Engineering a Helical Minibinder Against KhpA

A lone tyrosine lies on a helical face of KhpA, an RNA-binding protein from Chloroflexota. It is the only aromatic residue in a site made largely of methionines and aliphatic side chains, bordered by charged groups.

The target sequence is: MAETSDRNEEDTRDFSDEDGSPVDAMREMIEYIARALASNPDNVSVTDEGDGDHIFLRLSVDDEDKGKVIGRNGRVAQSMRSLLRVAAVKTDTRVSLEID

The starting binder, 94 residues long, is: SPLSEEEFERLMEEYLDEAEEYVREYWREVGEGDDELLREIREEAEELVRAVREELGDEELDRLLRAIAAIIMVLALEGAGARRYRELFREAIR

In silico complex, binder last:
């Protein structure tokens, strides 16, 4: 009978919720939206930090692109924050967006 | 080419309906579901798509479609397992 320990000790052993973290997906969403809006997409970066209860996503863009990722009357930034809030309900964490 | 408001709404709905189907398929497999939360997420995703469209204007359709795909990734978190969907998403928008 074939031994199955190899699968249990490799990638499948790393099966914690952290491997499929929704926070990483939220960070990628913010990054791609900002790149779509930015004149200088190569200068877009998003980092995440915080502890198990609060994750802070920090979006950095060139000064000339800040207005584009904030949007008219703040509409884009507010919508990104609203979507993050409801999408994070199942993550058991708060996810906040800071735009530098 | 510019989309009329009606054409844009239909395109957005088609993409989001497809993402919801992925979520519901996963829920059927695992015996879970939260239709009200999914509806809330979809409403916020639609507003974000509209906000991005307002900023991009009519002539940036390719960028708009990429933004829609990114927003759909968050919607699909509810269904298909975040790691596998992120891999498919990255391949689709490359």
């Amino acid at each position: 009978m074939a031994e199955t320990s190899d699968r249990n000790e490799e990638d499948t052993r790393d099966f914690s919720d952290e491997d499929g973290s929704p926070v990483d997906a939220m960070r990628e969403m913010i990054e791609y939206i900002a790149r779509a809006l930015a004149s200088n997409p190569d200068n877009v970066s998003v980092t995440d930090e915080g502890d198990g209860d609060h994750i802070f996503l920090r979006l950095s863009v060139d000064d000339e692109d800040k207005g584009k990722v904030i949007g008219r009357n703040g509409r884009v930034a507010q919508s990104m924050r609203s979507l993050l809030r409801v999408a994070a309900v199942k993550t058991d964490t708060r996810v906040s967006l800071e735009i530098d | 080419s510019p989309l009329s408001e009606e054409e844009f709404e239909r395109l957005m709905e088609e993409y989001l309906d497809e993402a919801e189907e992925y979520v519901r398929e996963y829920w059927r497999e695992v015996g879970e579901g939260d239709d009200e939360l999914l509806r809330e997420i979809r409403e916020e995703a639609e507003e974000l798509v509209r906000a991005v469209r307002e900023e991009l204007g009519d002539e940036e359709l390719d960028r708009l479609l990429r933004a829609i795909a990114a927003i759909i990734m968050v919607l699909a978190l509810e269904g298909a397992g975040a790691r596998r969907y992120r891999e498919l998403f990255r391949e689709a928008i490359r």

Every structure and binding outcome here is a computer model's prediction, not a measurement.

At the start, the binder's second helix lays L48 against target I33, S79 and M80, while its E47 and E54 form salt bridges with target R75. The third helix covers target A25 and M29, and the fourth brings F89 and I93 to the target's tyrosine, Y32. Each mutant is made from, and compared with, the best design so far, called the incumbent.

With I41L+E47R+L77Y, computed binding goes down. Binder L41 keeps target V86 but loses A87, and the loop tyrosine gives up the leucine's contacts with target P22 and A25. E47R replaces a salt bridge to target R75 with a like charge. The pose shifts, and any of these mutations could contribute.

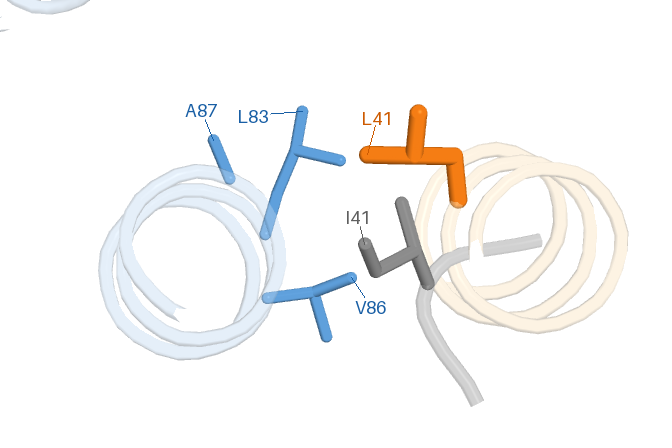
I41L beside target L83, V86 and A87, with the old side chain gray, the new one orange and target residues blue. Dashes in these pictures mark polar contacts in a single prediction; the text counts only contacts that most of the models share.

Predicted affinity is higher for E60D+E78D+G81A. In a binder loop, E78 only grazes target A87 and K90, whereas the shorter D78 forms a salt bridge with K90. Positions 60 and 81 make no lasting target contact before or after. The bridge is a plausible cause, although the pose also shifts, bringing binder R63 onto target Y32 and binder I68 onto target M29. This mutant becomes the incumbent.

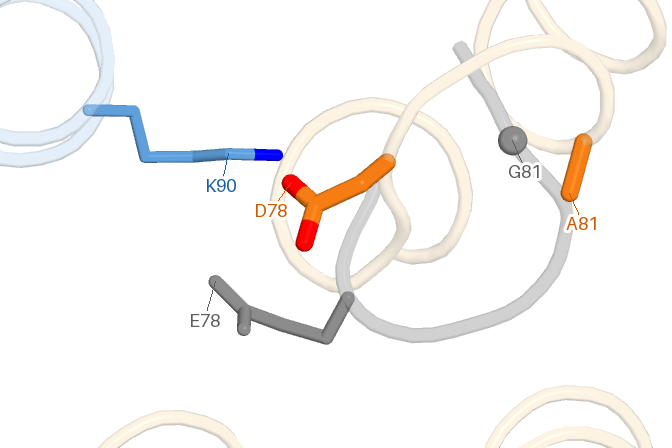
E78D and G81A with target K90, the old binder superimposed on the new pose.

A67F+I71F leaves computed binding essentially unchanged. On the third helix, position 67 adds target M29 to its contact with Y32, and position 71 reaches beyond target A25 and M29 to M26 and L83. Losses elsewhere, including binder I68 against target M29, may offset the extra packing. Neither mutation is kept.

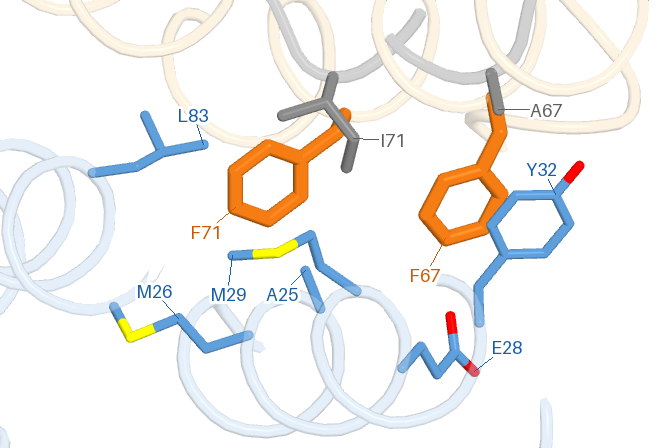
A67F and I71F among target A25, M26, M29, Y32 and L83.

The modelled interface deteriorates with E40W+F89R. On the second helix, tryptophan trades a salt bridge with target R85 for packing against V89. On the fourth, arginine fails to replace the phenylalanine's contacts with target E28 and M29, perhaps because a charge suits the methionine surface poorly. The pose also moves.

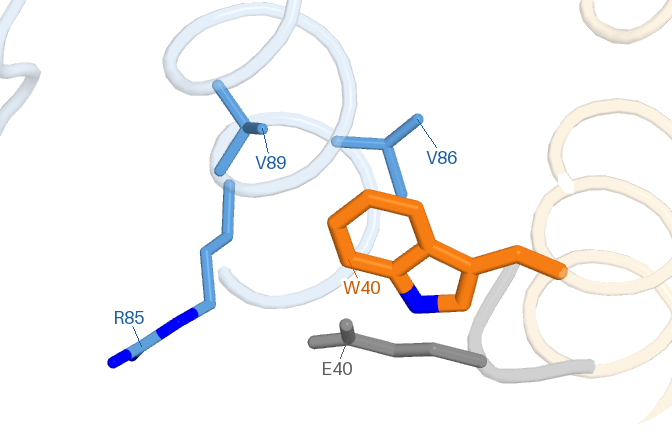
E40W near target R85, V86 and V89.

For E54Q+F89H, predicted affinity is lower. Binder Q54 still reaches target R72 and R75, but through hydrogen bonds instead of salt bridges, and binder H89 loses target E28 and M29 in a shifted pose. Weaker charge pairing and a more polar ring are both reasonable explanations.

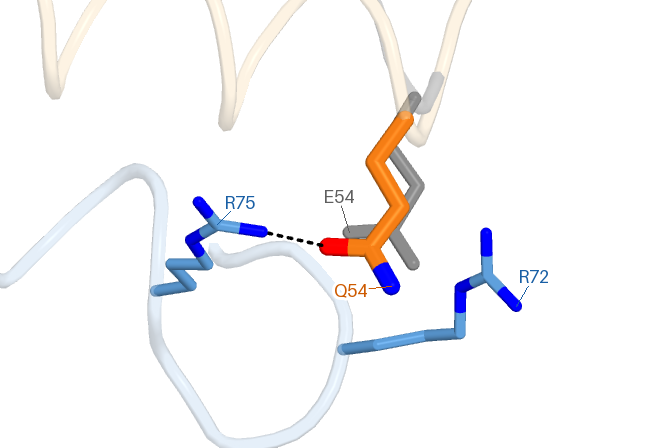
E54Q with target R72 and R75.

Computed binding holds about level with F89Y+R90Q. The new tyrosine has no stable target contact, and binder Q90 merely brushes target E28, where arginine forms a salt bridge. These contacts appear dispensable here, so lost packing at 89 may not by itself explain the two preceding results. The incumbent stays.

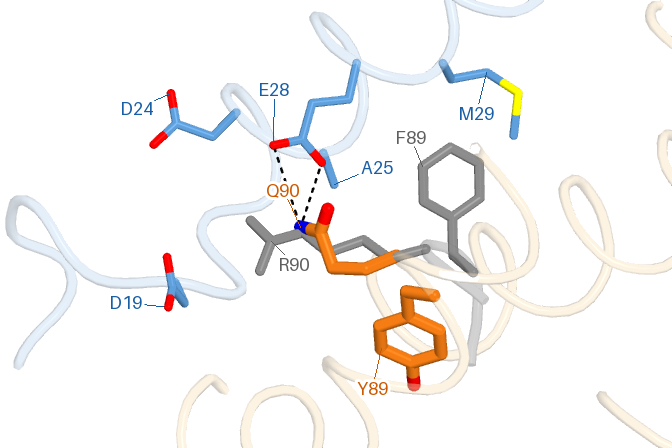
F89Y and R90Q near target D24, A25, E28 and M29.

R63L+R86K sends computed binding sharply down. On the third helix, leucine loses the arginine's contact with target Y32. On the fourth, R86 lies against target D24 and A25 and bridges to D24 and E28; lysine pairs with D19 and E28 but drops the packing. Arginine's broad, flat tip may matter at either position.

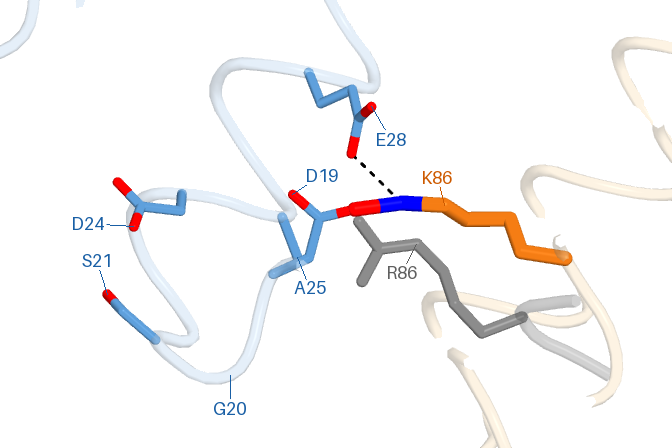
R86K with target D19, D24, A25 and E28.

With A45M+E54D+L64K, the modelled interface deteriorates badly. Binder M45 gains target L83, but the shorter D54 keeps only target R75, losing R72. Binder K64 meets target A36, and the backbone hydrogen bond from this position to target Y32 disappears as the pose shifts. Added bulk, reduced reach or a charge beside nonpolar surface could each be responsible.

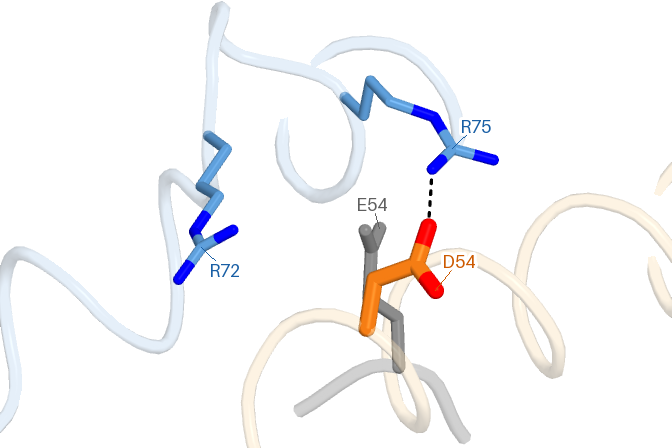
E54D beside target R72 and R75.

Predicted affinity is much lower for E47W+I93Y. Position 93 still lies against target Y32, but tryptophan at 47 abandons the salt bridge to target R75 and scarcely reaches S79. Binder E54 also loses target R72. Disrupted charge pairing along the second helix is a likely contributor.

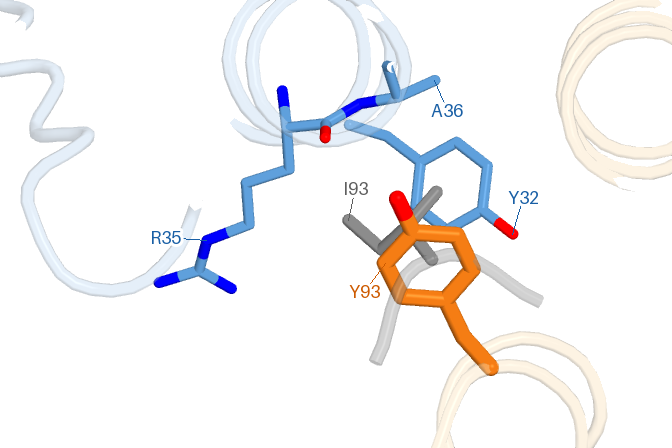
I93Y near target Y32, R35 and A36, the old binder overlaid on the new pose.

Computed binding goes down with I71W+V74L+I93L. Binder W71 spreads across target E28, M29, Y32 and I33, while position 74 exchanges a backbone hydrogen bond to target K90 for contact with A25. Binder L93 retains target Y32. The large ring may disturb its surroundings, since binder I68 leaves target M29 and binder R86 loses its bridge to target D24.

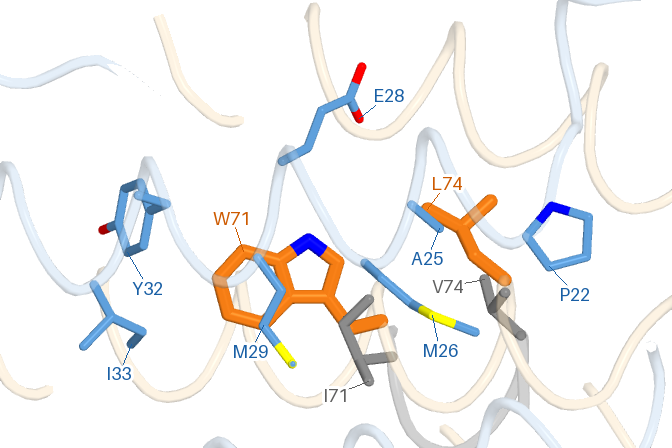
I71W and V74L among target A25, E28, M29, Y32 and I33.

L56S+R86K has far lower predicted affinity. At the end of the second helix, L56 covers target A36 and L37, a nonpolar patch that the small, polar serine no longer holds. Lysine at 86 keeps only the bridge to target E28. Separate regions lose contacts together, so their effects cannot be apportioned.

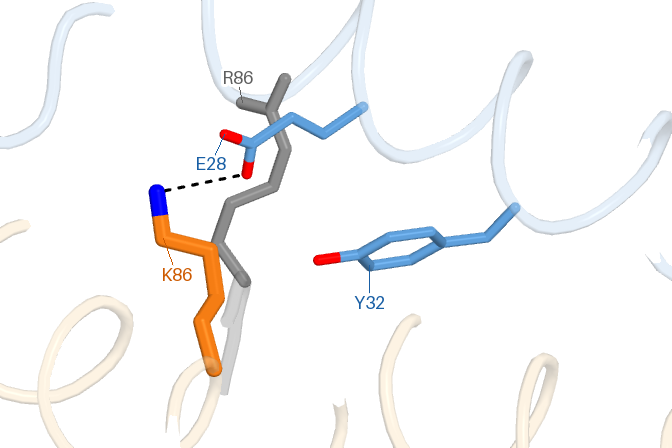
R86K with target E28 and Y32, the old binder superimposed on the new pose.

The modelled interface deteriorates greatly with L48T+R50E. In the incumbent, L48 nestles among target I33, S79 and L83; threonine reaches only L83. Position 50 hardly meets target R75 with either charge, which points to lost hydrophobic packing at 48 as the likelier cause.

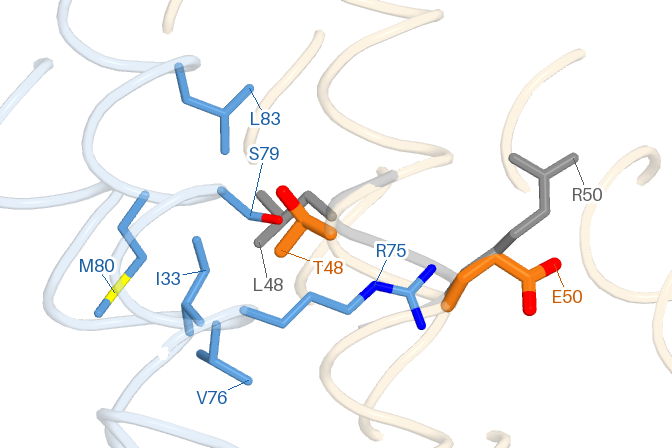
L48T and R50E with target I33, R75, S79 and L83.

For A51E+R86K, computed binding drops steeply. The small binder A51 fits against target R75 and V76. Glutamate gains a salt bridge to R75 but loses V76, and binder E47 loses its own bridge to that arginine, so the new pair seems only to displace an old one. Binder K86 contacts target E28 and Y32 but again lacks D24 and A25.

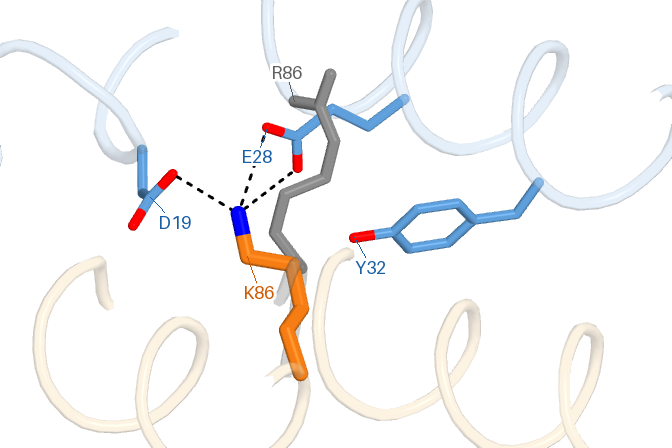
R86K near target D19, E28 and Y32, the old binder overlaid on the new pose.

Predicted affinity is far lower with L56F+L77Y+R90E. Binder F56 keeps target L37 but trades A36 for K68, and the loop at 77 loses its backbone hydrogen bond to target K90. R90E removes the bridge to target E28 and may repel that acid, unlike the neutral glutamine tolerated earlier. The pose shifts too.

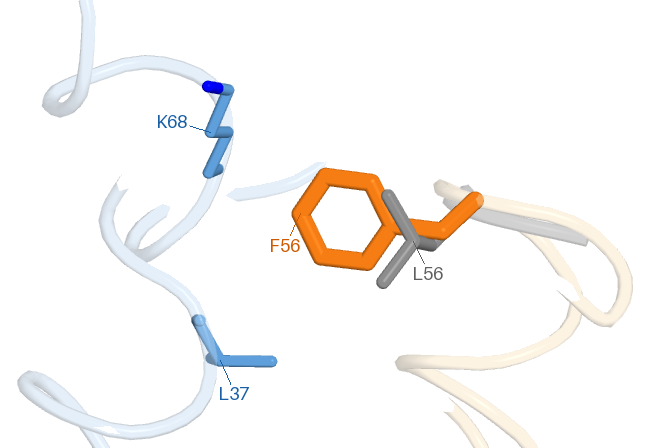
L56F with target L37 and K68, the old binder superimposed on the new pose.

R50Y+A51F+I93M brings computed binding a long way down. Binder F51 retains target R75 but loses V76, and binder E47 loses its salt bridge as the pose moves, again suggesting little room at 51. Binder M93 lets go of target Y32, and binder Y50 finds no steady partner.

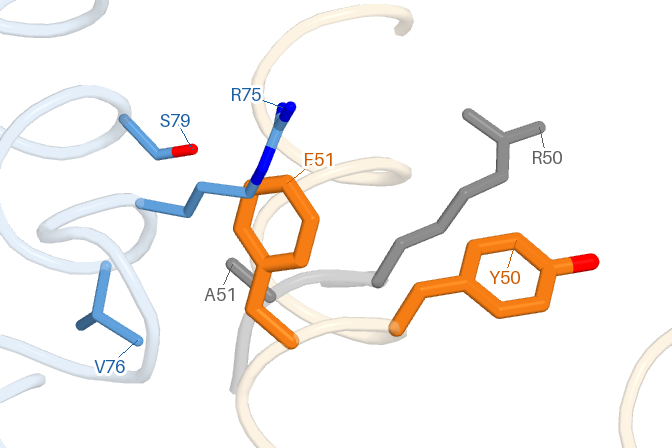
A51F and R50Y beside target R75, V76 and S79.

With L88A+A92V, the modelled interface improves. Neither fourth-helix position makes a lasting target contact before or after, so the contacts do not explain the gain. Altered packing within the binder is one possibility. Both mutations are kept.

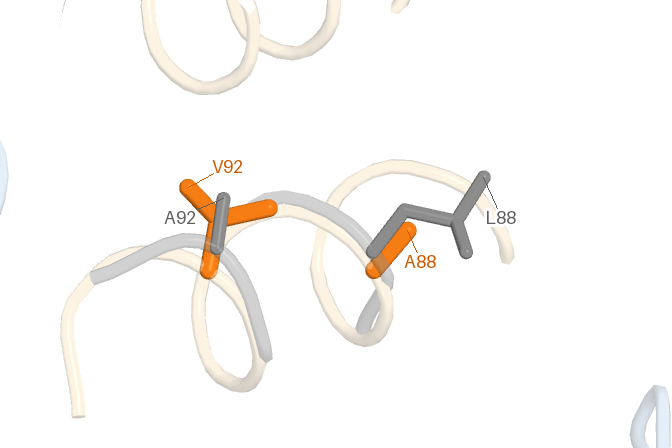
L88A and A92V, the old binder overlaid on the new pose, with no target residue near enough to draw.

The best design overall is therefore E60D+E78D+G81A+L88A+A92V. Its predicted affinity is much higher than that of the starting binder, and its interface is modelled with confidence.

Its sequence is: SPLSEEEFERLMEEYLDEAEEYVREYWREVGEGDDELLREIREEAEELVRAVREELGDEDLDRLLRAIAAIIMVLALDGAAARRYREAFREVIR

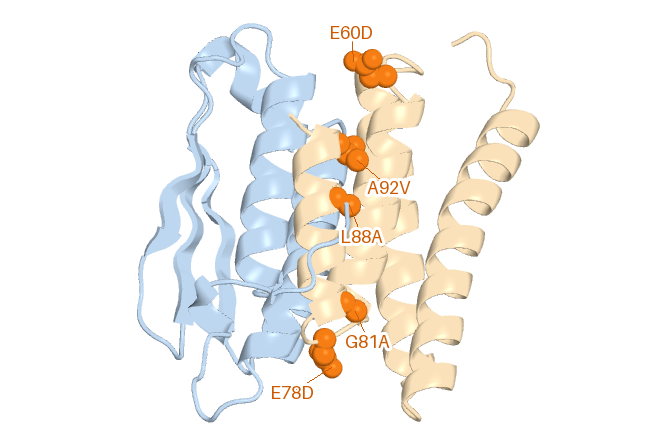
The final complex, with the target pale blue, the binder pale orange and side chains that differ from the start as orange spheres.

The predictions favor a hydrophobic center with complementary charges around it, although every mutant combines mutations and single-position preferences remain inferences. On the second helix, they favor leucine at 48 against target I33, S79 and M80, a small alanine at 51 against target R75 and V76, and leucine at 56 over target A36 and L37. Aliphatic binder residues I68 and I71 cover target M29, and binder L75 meets target P22, L83 and A87. Binder R63 and I93 lie against target Y32.

At the rim, the predictions favor glutamates at binder 47 and 54 facing target R75, aspartate at 78 facing target K90, and arginine at 86 spanning target D24 and E28. Binder position 89 accepts phenylalanine or tyrosine, and the binder pair A88 and V92 is favored away from the interface. The changes to avoid are removing the acids near target R75, enlarging binder position 51, making 48 or 56 small and polar, and substituting lysine at 86. Larger aromatic residues on the third helix add contacts without raising predicted affinity.